# Reading a Nanobody Interface on an Archaeal DNase

## The chemical problem

Our target is a DNase, an enzyme that cuts DNA, from Archaea; the sequence shown may be only one domain of it. The site poses a mixed problem. Greasy side chains sit on helices and loops, with polar and charged groups close around them. A binder has to cover the greasy part without burying charge that goes unanswered.

Everything said here about structure and binding is computed, not measured at the bench.

Target, the archaeal DNase: MEYRSMPYPIIDSHCHLDFPKFNRDREETILRAREAGVVGMVNSGISLKGNRISLELAEKNEDIYVALGLSPDIGRGGEDKEINAILAQIEENAEKAVGIGEAGLDFQDCKTNEERERQTAAFKKVIELAKDLDKPLIVHARQAEAEVLKLVKGVNTVIYHCYSGPVETMREIVDMGYYISLATLVCFSEHHQTLAEAVPLENLLLETDSPFLSPRKGRNEPAFIVDSVPVVAQLKDMEPAEIAKSTTENARRAFSI

Starting nanobody: QVQLQESGGGLVQPGGSLRLSCAASGRISSDYLMSWFRQAPGKEREFVATATGKFGFKFYADSVQGRFTVSRDNAKNTVYLQMNSLKPEDTAVYYCAIVSVEYPYDYVEYWGQGTQVTVSS

The predicted pose of the binder on its target:
Amino acid sequence: MEYRSMPYPIIDSHCHLDFPKFNRDREETILRAREAGVVGMVNSGISLKGNRISLELAEKNEDIYVALGLSPDIGRGGEDKEINAILAQIEENAEKAVGIGEAGLDFQDCKTNEERERQTAAFKKVIELAKDLDKPLIVHARQAEAEVLKLVKGVNTVIYHCYSGPVETMREIVDMGYYISLATLVCFSEHHQTLAEAVPLENLLLETDSPFLSPRKGRNEPAFIVDSVPVVAQLKDMEPAEIAKSTTENARRAFSI
Amino acid sequence: QVQLQESGGGLVQPGGSLRLSCAASGRISSDYLMSWFRQAPGKEREFVATATGKFGFKFYADSVQGRFTVSRDNAKNTVYLQMNSLKPEDTAVYYCAIVSVEYPYDYVEYWGQGTQVTVSS
Repeated sequence: MEYRSMPYPIIDSHCHLDFPKFNRDREETILRAREAGVVGMVNSGISLKGNRISLELAEKNEDIYVALGLSPDIGRGGEDKEINAILAQIEENAEKAVGIGEAGLDFQDCKTNEERERQTAAFKKVIELAKDLDKPLIVHARQAEAEVLKLVKGVNTVIYHCYSGPVETMREIVDMGYYISLATLVCFSEHHQTLAEAVPLENLLLETDSPFLSPRKGRNEPAFIVDSVPVVAQLKDMEPAEIAKSTTENARRAFSI
Repeated sequence: QVQLQESGGGLVQPGGSLRLSCAASGRISSDYLMSWFRQAPGKEREFVATATGKFGFKFYADSVQGRFTVSRDNAKNTVYLQMNSLKPEDTAVYYCAIVSVEYPYDYVEYWGQGTQVTVSS
């Protein structure tokens, strides 16, 4: 299957262009994405520094949008003053952001109930910000998908980035009117291919989660989102152009872009 | 433990064809790919082709696209590599691999012993 140079407009709903892995060639990486047909990239910050760099990227590039977040790692193990500084940063810059996130729960990484409780407490503060500011909430959930769903009920728009959980929990998320974002892992993983087959098209977003989860050797980048399109198209028995169009329209609706 | 048993290598003239096979034995408990890599003398081991399981998606290195075909018999836990239009630069030891698919990166969990492919007049 030839999966390069698919010139359909596509939005990468979740990437980390602020990460140091892009310091050497960030500008070239962005240009490659544009050449591949990427018309929008939602860059999700996860820390004070990452959020600042992400705001800068969005300011300099009309096709890069920023989400402002607080990683589950910081929520689990960070000092209160760091967490509060990030929350203040998010609130202060919310008008510049298309969403709040990445934030959430990663129970695979929590070793004690205290760590889970700290992580959950931090996430609840981010949820309250998203509600107060009426912004889409972009969530991380690992071994915690149903727990996240219980906590986010009442938020108007929620996106499960890089969803990897059970099909049944996905159906519950979709029943709430929320979005499922599938990363380029869909190119390789039978589980994620099963999710792609099952998810309703109107709730589906595509992402790379760059620099992670590369469908090609080496570092992932937003340009490689094009590899997911023919895979999802085959799984849904649809044309690649329709997958690209629908997921792009869904992202524009979810993020108001 | 998983064991990988490759077969089908040999000597062939340019333009010829070979078919490699690799059977996996043992329990593989997670999401995985069956892949082919190769290593020419003095070079790093490089990706050649891979196949997914249930849905049968296939991926190729640029250097072999259109000439090689990977396939997988899931019932026999066996991966095949049909190599057509062989060139001298395809000369290498070809390795079967089980690649575990795991966030945030995939990795080779098991390697086969390798089978020599030599393309020469």

Both chains are numbered sequentially as shown, so the nanobody numbers follow no antibody scheme.

In the starting design, CDR1 and CDR2 sit over the target's helix around Phe188 to Glu197, while CDR3 reaches toward Phe212 and Leu213. This is our first lead, and each variant is built on the lead of its moment.

## Pro104 to Phe

We begin in CDR3. The binder's Pro104 packs against the target's Phe212 and shares a backbone-to-backbone hydrogen bond with Leu213. The mutation puts a large aromatic ring there.

The variant scores about level with the current lead, which stays as it is. Phe104 finds no lasting partner on the target. Nearby, Tyr105 gains packing on Arg216, but Tyr103 loses Cys162, Leu213 and its hydrogen bond to Asp209. Perhaps these gains and losses roughly cancel.

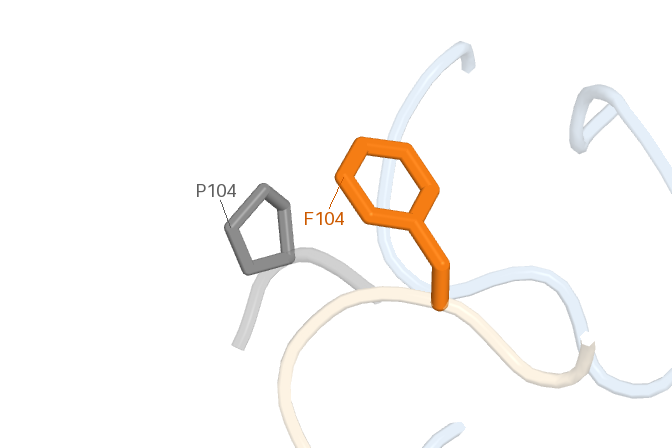
Pro104 to Phe, with the old side chain in gray and the new one in orange; no target residue, which would be blue, is close enough to be drawn. Here and below, any dashes link polar atoms that lie close in one sampled model; the text counts only contacts that most of the models share.

## Phe55 to Gly with Tyr103 to Arg

Two mutations come together here. In CDR2, Phe55 packs on Gln193, Thr194, Glu197 and Leu235 of the target. In CDR3, Tyr103 packs on Cys162 and Leu213 and hydrogen-bonds to Asp209.

This variant is less likely to bind, by the model, and the lead is kept. No reliable placement emerges, so new contacts can't be read. Glycine has no side chain to replace the lost ring, which may contribute, but the pair can't be separated.

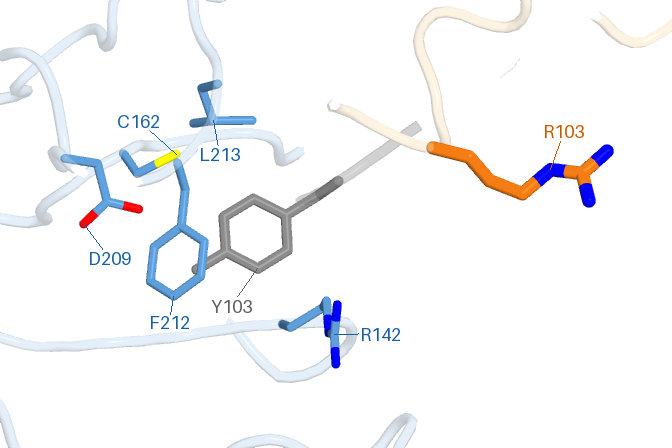
Tyr103 to Arg, laid onto the earlier design's pose, with Arg142, Cys162, Asp209, Phe212 and Leu213 of the target.

## Phe57 to Ile

Phe57, also in CDR2, lies against the target's Gln193, Val231, Gln234 and Leu235. The mutation keeps the position greasy but removes the aromatic ring.

The variant is predicted to bind more weakly, and Phe57 stays in the lead. The model is unsure where the altered binder sits. A likely reason is that isoleucine, smaller and not aromatic, covers less of this patch.

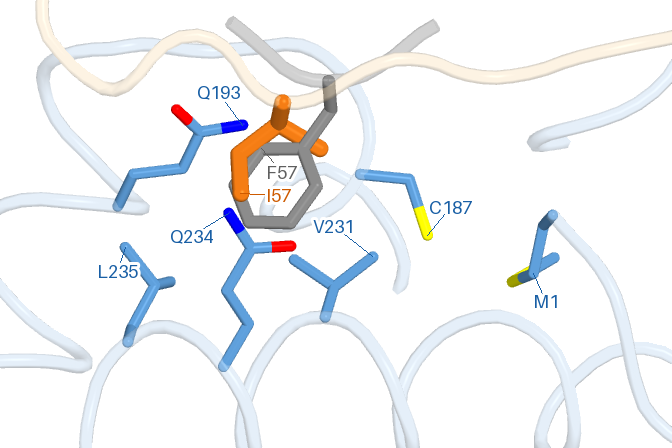
Phe57 to Ile, with Met1, Cys187, Gln193, Val231, Gln234 and Leu235 of the target.

## Phe59 to Met

At the far end of CDR2, Phe59 packs on the target's Cys187. Methionine is also greasy, but flexible and without a ring.

It scores below the current lead, so Phe59 remains. Its pose is too uncertain to give a contact list. The loss of a rigid aromatic surface could explain the drop, though that is only an inference.

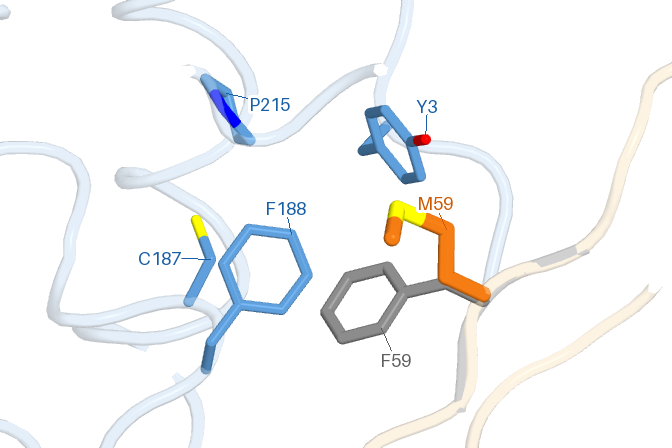
Phe59 to Met, laid onto the earlier design's pose, with Tyr3, Cys187, Phe188 and Pro215 of the target.

## Phe57 to Tyr with Tyr103 to Trp

Now both positions keep an aromatic ring. Phe57 covers Gln193, Val231, Gln234 and Leu235; Tyr103 touches Cys162 and Leu213 and holds its hydrogen bond to Asp209.

By the model, the double mutation diminishes predicted binding, and neither change is carried forward. Again there is no trustworthy new pose. Tyrosine brings a polar hydroxyl to a largely greasy contact, which may cost something, but tryptophan could equally be responsible.

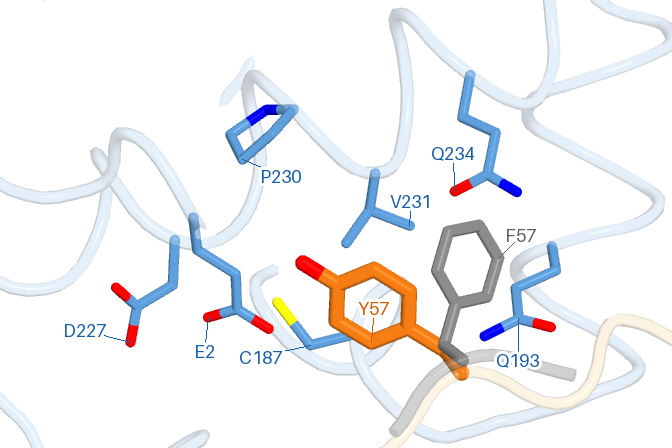
Phe57 to Tyr, with Glu2, Cys187, Gln193, Asp227, Pro230, Val231 and Gln234 of the target.

## Gly53 to Ile with Phe55 to Leu

Gly53 contributes through its backbone, which hydrogen-bonds to the target's Glu190. Phe55 packs on Gln193, Thr194, Glu197 and Leu235. This variant adds bulk at the first position and trims it at the second.

It is predicted to bind more weakly than the lead, which we keep. The model offers no dependable view of the new contacts. One possibility is that a branched side chain at 53 disturbs the close backbone approach; the change at 55 may matter just as much.

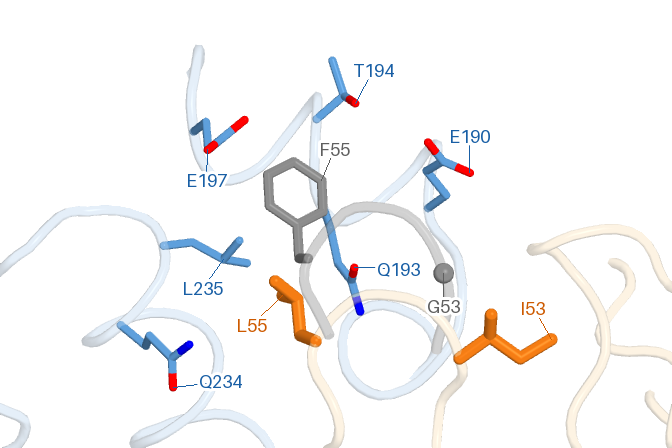
Gly53 to Ile and Phe55 to Leu, with Glu190, Gln193, Thr194, Glu197, Gln234 and Leu235 of the target.

## Phe59 to Leu with Pro104 to Arg

We return to Phe59, which rests on Cys187, and to Pro104, which has its packing on Phe212 and its backbone bond with Leu213. One mutation shortens a greasy side chain; the other introduces a long, positively charged one.

The model ranks the result below the current lead, and both original residues stay. Where the new side chains settle is unclear. Leucine, like methionine before it, lacks the aromatic ring, which may hurt at 59, but arginine's share is unknown.

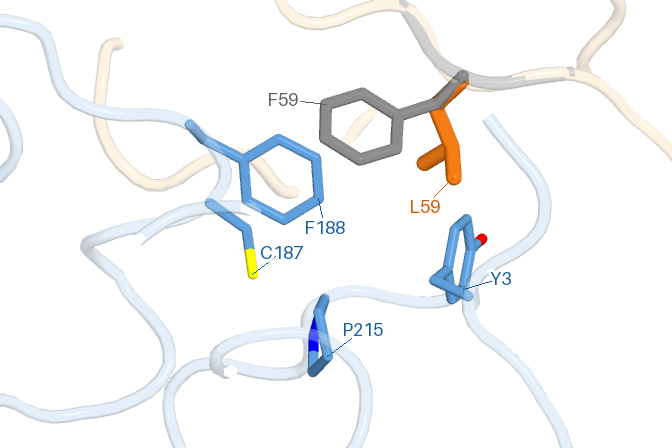
Phe59 to Leu, laid onto the earlier design's pose, with Tyr3, Cys187, Phe188 and Pro215 of the target.

## Asp31 to Glu with Leu33 to Pro

In CDR1, the side chain of Asp31 hydrogen-bonds to Ser189 and to the backbone of Glu190, and also packs on Ser189. Leu33 packs on Phe188. The first mutation keeps the negative charge but lengthens the side chain; the second swaps leucine for a rigid proline.

This variant is less likely to bind, by the model, so CDR1 is left alone. No settled arrangement comes back. Glutamate's extra length may not suit the short reach to Ser189, but proline alone might account for the loss.

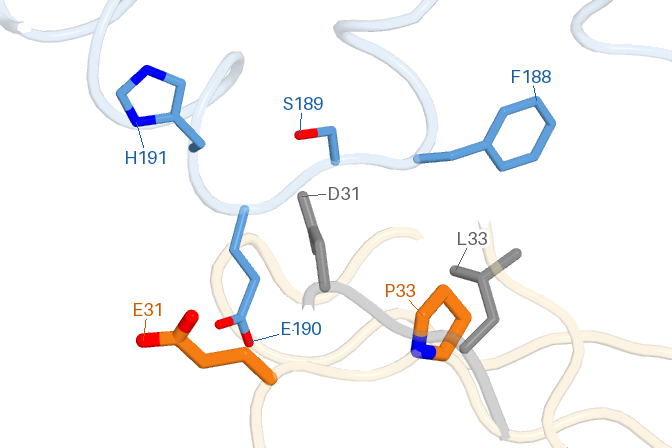
Asp31 to Glu and Leu33 to Pro, laid onto the earlier design's pose, with Phe188, Ser189, Glu190 and His191 of the target.

## Thr52 to Trp

Thr52 is a small CDR2 residue packed on the target's Phe188. The mutation replaces it with the largest natural side chain, and an aromatic one, facing another aromatic.

Predicted binding is diminished, and threonine stays. The variant's pose can't be relied on. Size is the natural suspect: tryptophan may need more room than this contact offers.

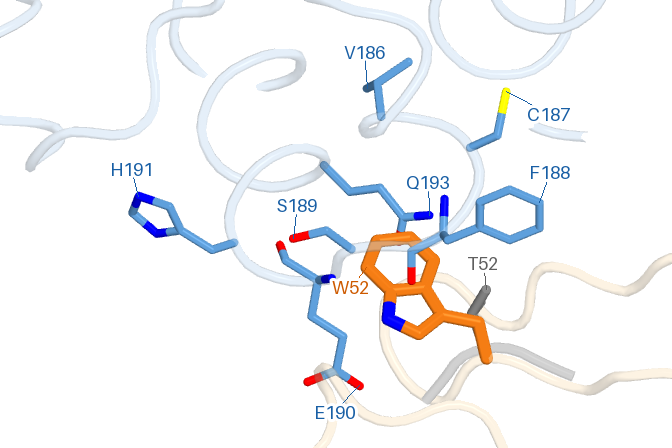
Thr52 to Trp, laid onto the earlier design's pose, with Val186, Cys187, Phe188, Ser189, Glu190, His191 and Gln193 of the target.

## Phe57 to Val with Val101 to Ile

Here Phe57, on Gln193, Val231, Gln234 and Leu235, becomes much smaller, while Val101 in CDR3, which packs on Phe188, grows by one carbon.

The pair scores below the current lead, and neither mutation is kept. The model can't place the interface well enough to show what replaces the old contacts. Valine, like isoleucine, offers less surface than phenylalanine at 57; what the change at 101 does is not isolated.

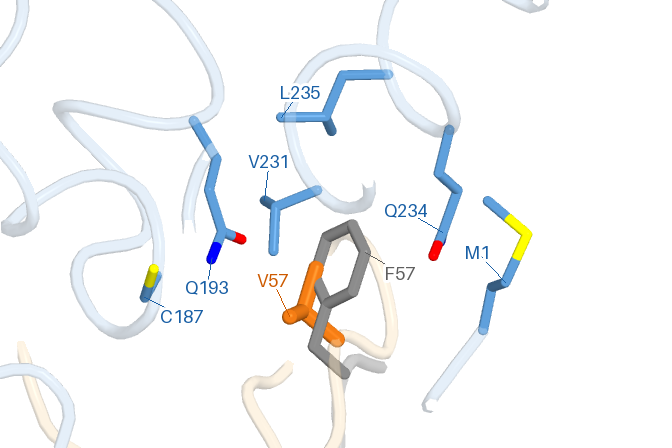
Phe57 to Val, with Met1, Cys187, Gln193, Val231, Gln234 and Leu235 of the target.

## Thr52 to Asn with Phe55 to Tyr

Thr52 packs on Phe188, and Phe55 on Gln193, Thr194, Glu197 and Leu235. This time the replacements are modest in size but more polar.

The model expects weaker binding than from the lead, which is unchanged. The new contacts remain unresolved. Added polarity against greasy neighbours is a plausible cost, with no way to say which position pays it.

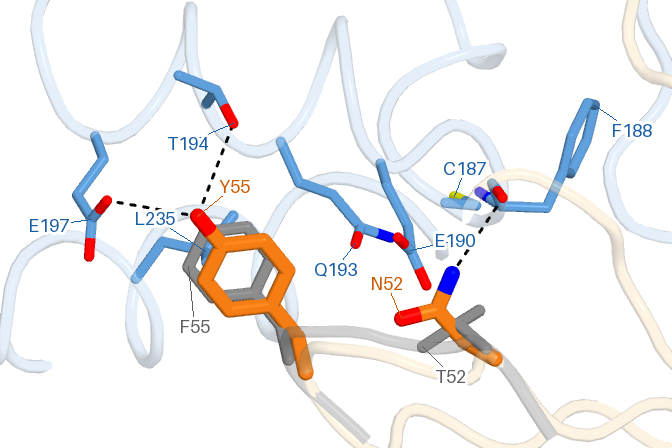
Thr52 to Asn and Phe55 to Tyr, with Cys187, Phe188, Glu190, Gln193, Thr194, Glu197 and Leu235 of the target.

## Asp31 to Tyr

Asp31 is now changed alone. Its side chain bonds to Ser189 and to the backbone of Glu190. Tyrosine removes the negative charge and adds a bulky ring.

The variant is predicted to bind more weakly, and aspartate is retained. There is no firm pose to inspect. The likely reason is that tyrosine can't reproduce what a short, charged carboxylate does here.

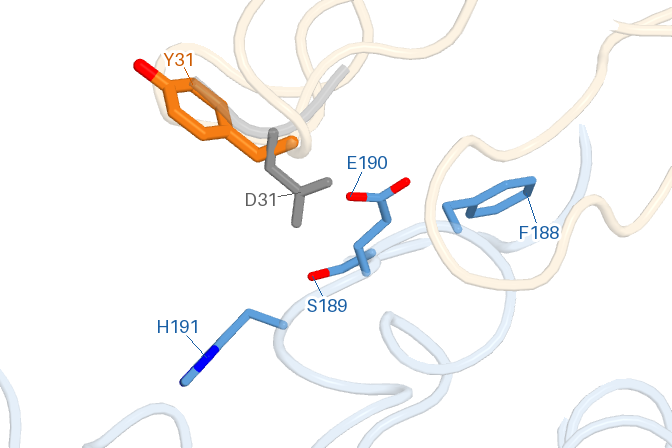
Asp31 to Tyr, laid onto the earlier design's pose, with Phe188, Ser189, Glu190 and His191 of the target.

## Phe55 to Leu with Pro104 to Ile

Phe55 again gives up its ring over Gln193, Thr194, Glu197 and Leu235. Alongside it, Pro104, which packs on Phe212 and bonds through its backbone to Leu213, becomes a branched greasy residue.

By the model, this variant is less likely to bind than the lead, so both mutations are dropped. Its contacts stay undefined. Losing the ring at 55 may be the problem, but the test leaves isoleucine at 104 unjudged.

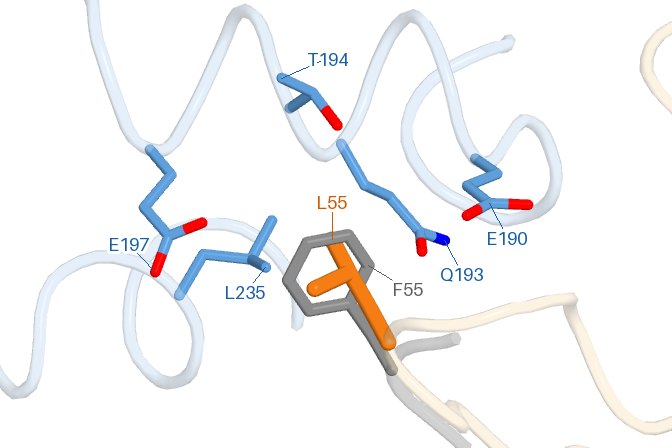
Phe55 to Leu, with Glu190, Gln193, Thr194, Glu197 and Leu235 of the target.

## Leu33 to Thr

Leu33 packs on the target's Phe188. Threonine is shorter and carries a hydroxyl.

The variant scores below the current lead, and leucine stays. The model gives no clear picture of the new contact. Against an aromatic ring, a smaller and more polar side chain probably makes a poorer partner.

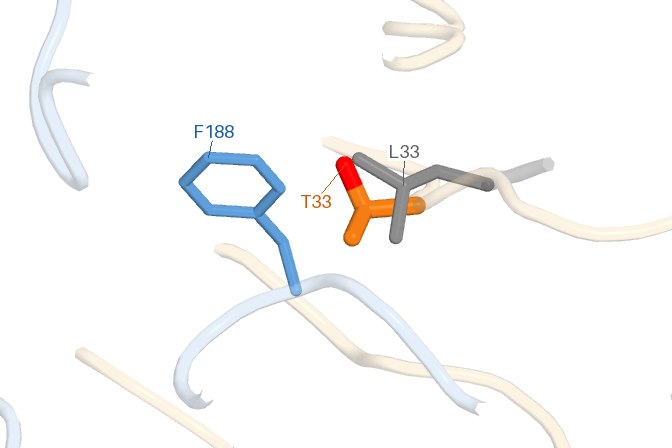
Leu33 to Thr, with Phe188 of the target.

## Pro104 to Val

Pro104 is now changed alone, to a compact, branched greasy residue. In the lead it packs on Phe212 and shares the backbone bond with Leu213.

This variant is predicted to bind far more tightly, and it becomes the current lead, with Val104 carried forward. Val104 packs on Phe188, Glu102 gains Leu185 and Leu213, and Tyr105 gains Arg216. Tyr103 loses all its listed contacts, just as it does with Phe104. The difference may be that valine is small enough to settle against Phe188, where the larger ring finds no steady place.

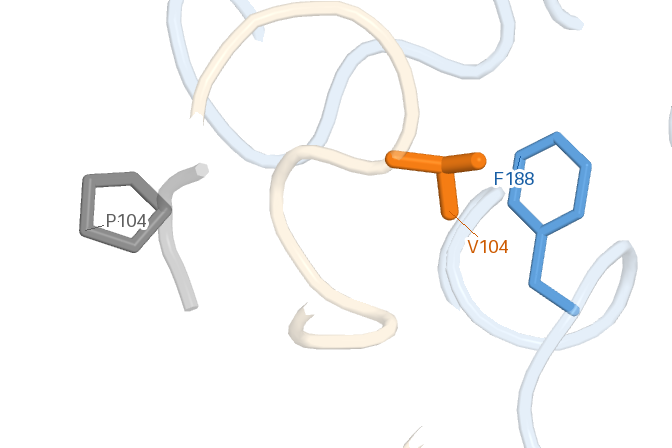
Pro104 to Val, with the old binder laid onto the new pose and Phe188 of the target.

## Glu102 to Arg with Val104 to Pro

In the new lead, Glu102 packs on Leu185 and Leu213, and Val104 on Phe188. One mutation reverses the charge at 102; the other puts back the proline of the starting design.

The pair scores above the current lead and replaces it. Arg102 still packs on Leu185 and Leu213, and Pro104 on Phe188. These contacts don't explain the gain: they are the same, and Arg102 sits near the target's Arg142, a like charge that should, if anything, count against it.

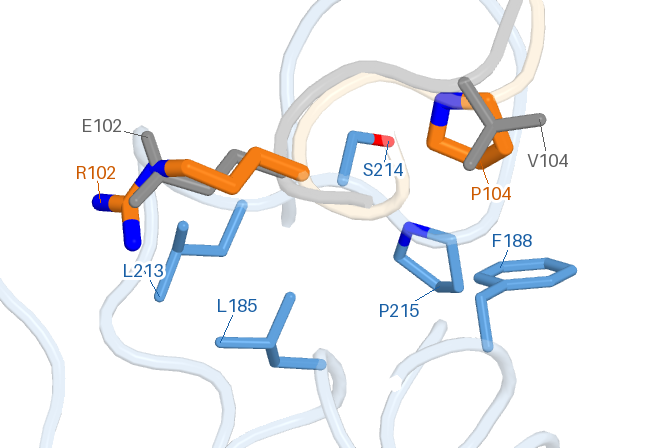
Glu102 to Arg and Val104 to Pro, with Leu185, Phe188, Leu213, Ser214 and Pro215 of the target.

## Where the series ends

This last lead is the best design overall, and it is predicted to bind far better than the start.

Final nanobody: QVQLQESGGGLVQPGGSLRLSCAASGRISSDYLMSWFRQAPGKEREFVATATGKFGFKFYADSVQGRFTVSRDNAKNTVYLQMNSLKPEDTAVYYCAIVSVRYPYDYVEYWGQGTQVTVSS

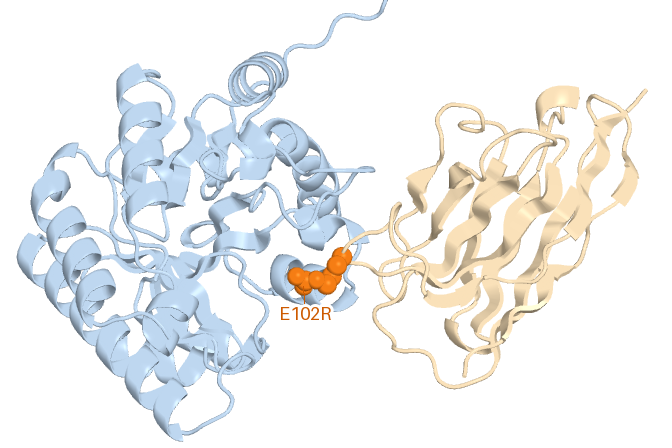
The whole final complex, with the target in pale blue, the binder in pale orange and the side chains that differ from the start as orange spheres.

Since proline is back at 104, the only net change is Glu102 to Arg. The modelled CDR3 now lies differently: Tyr105 packs on Phe188, Pro215, Arg216 and Lys217, and Asp106 reaches Lys217 and the backbone of Gly218.

## What this target wants from a binder

The predictions favor a greasy, largely aromatic CDR2. Phe57 and Phe59 each score worse when changed alone to a non-aromatic residue, so keep phenylalanine at both. Phe55 looks similar, but every test there includes a second mutation, so that advice is softer.

Around Phe188, they favor leucine at 33 and a small residue, threonine, at 52. Avoid a polar swap at 33 and great bulk at 52. At 31, keep aspartate, whose side chain answers Ser189 and the backbone of Glu190; tyrosine fails there alone, while glutamate is tested only alongside another change. Gly53 and Val101 are best left alone for now, as neither is tested by itself.

In CDR3, arginine at 102 is favored over glutamate, for reasons the contacts leave open. Position 104 depends on its setting: valine helps beside Glu102, proline serves beside Arg102, and phenylalanine brings no gain. Tyr103 has no listed contact in the final model, so its role is uncertain. Tyr105 and Asp106, never mutated here, now face the loop from Pro215 to Gly218 and are worth preserving.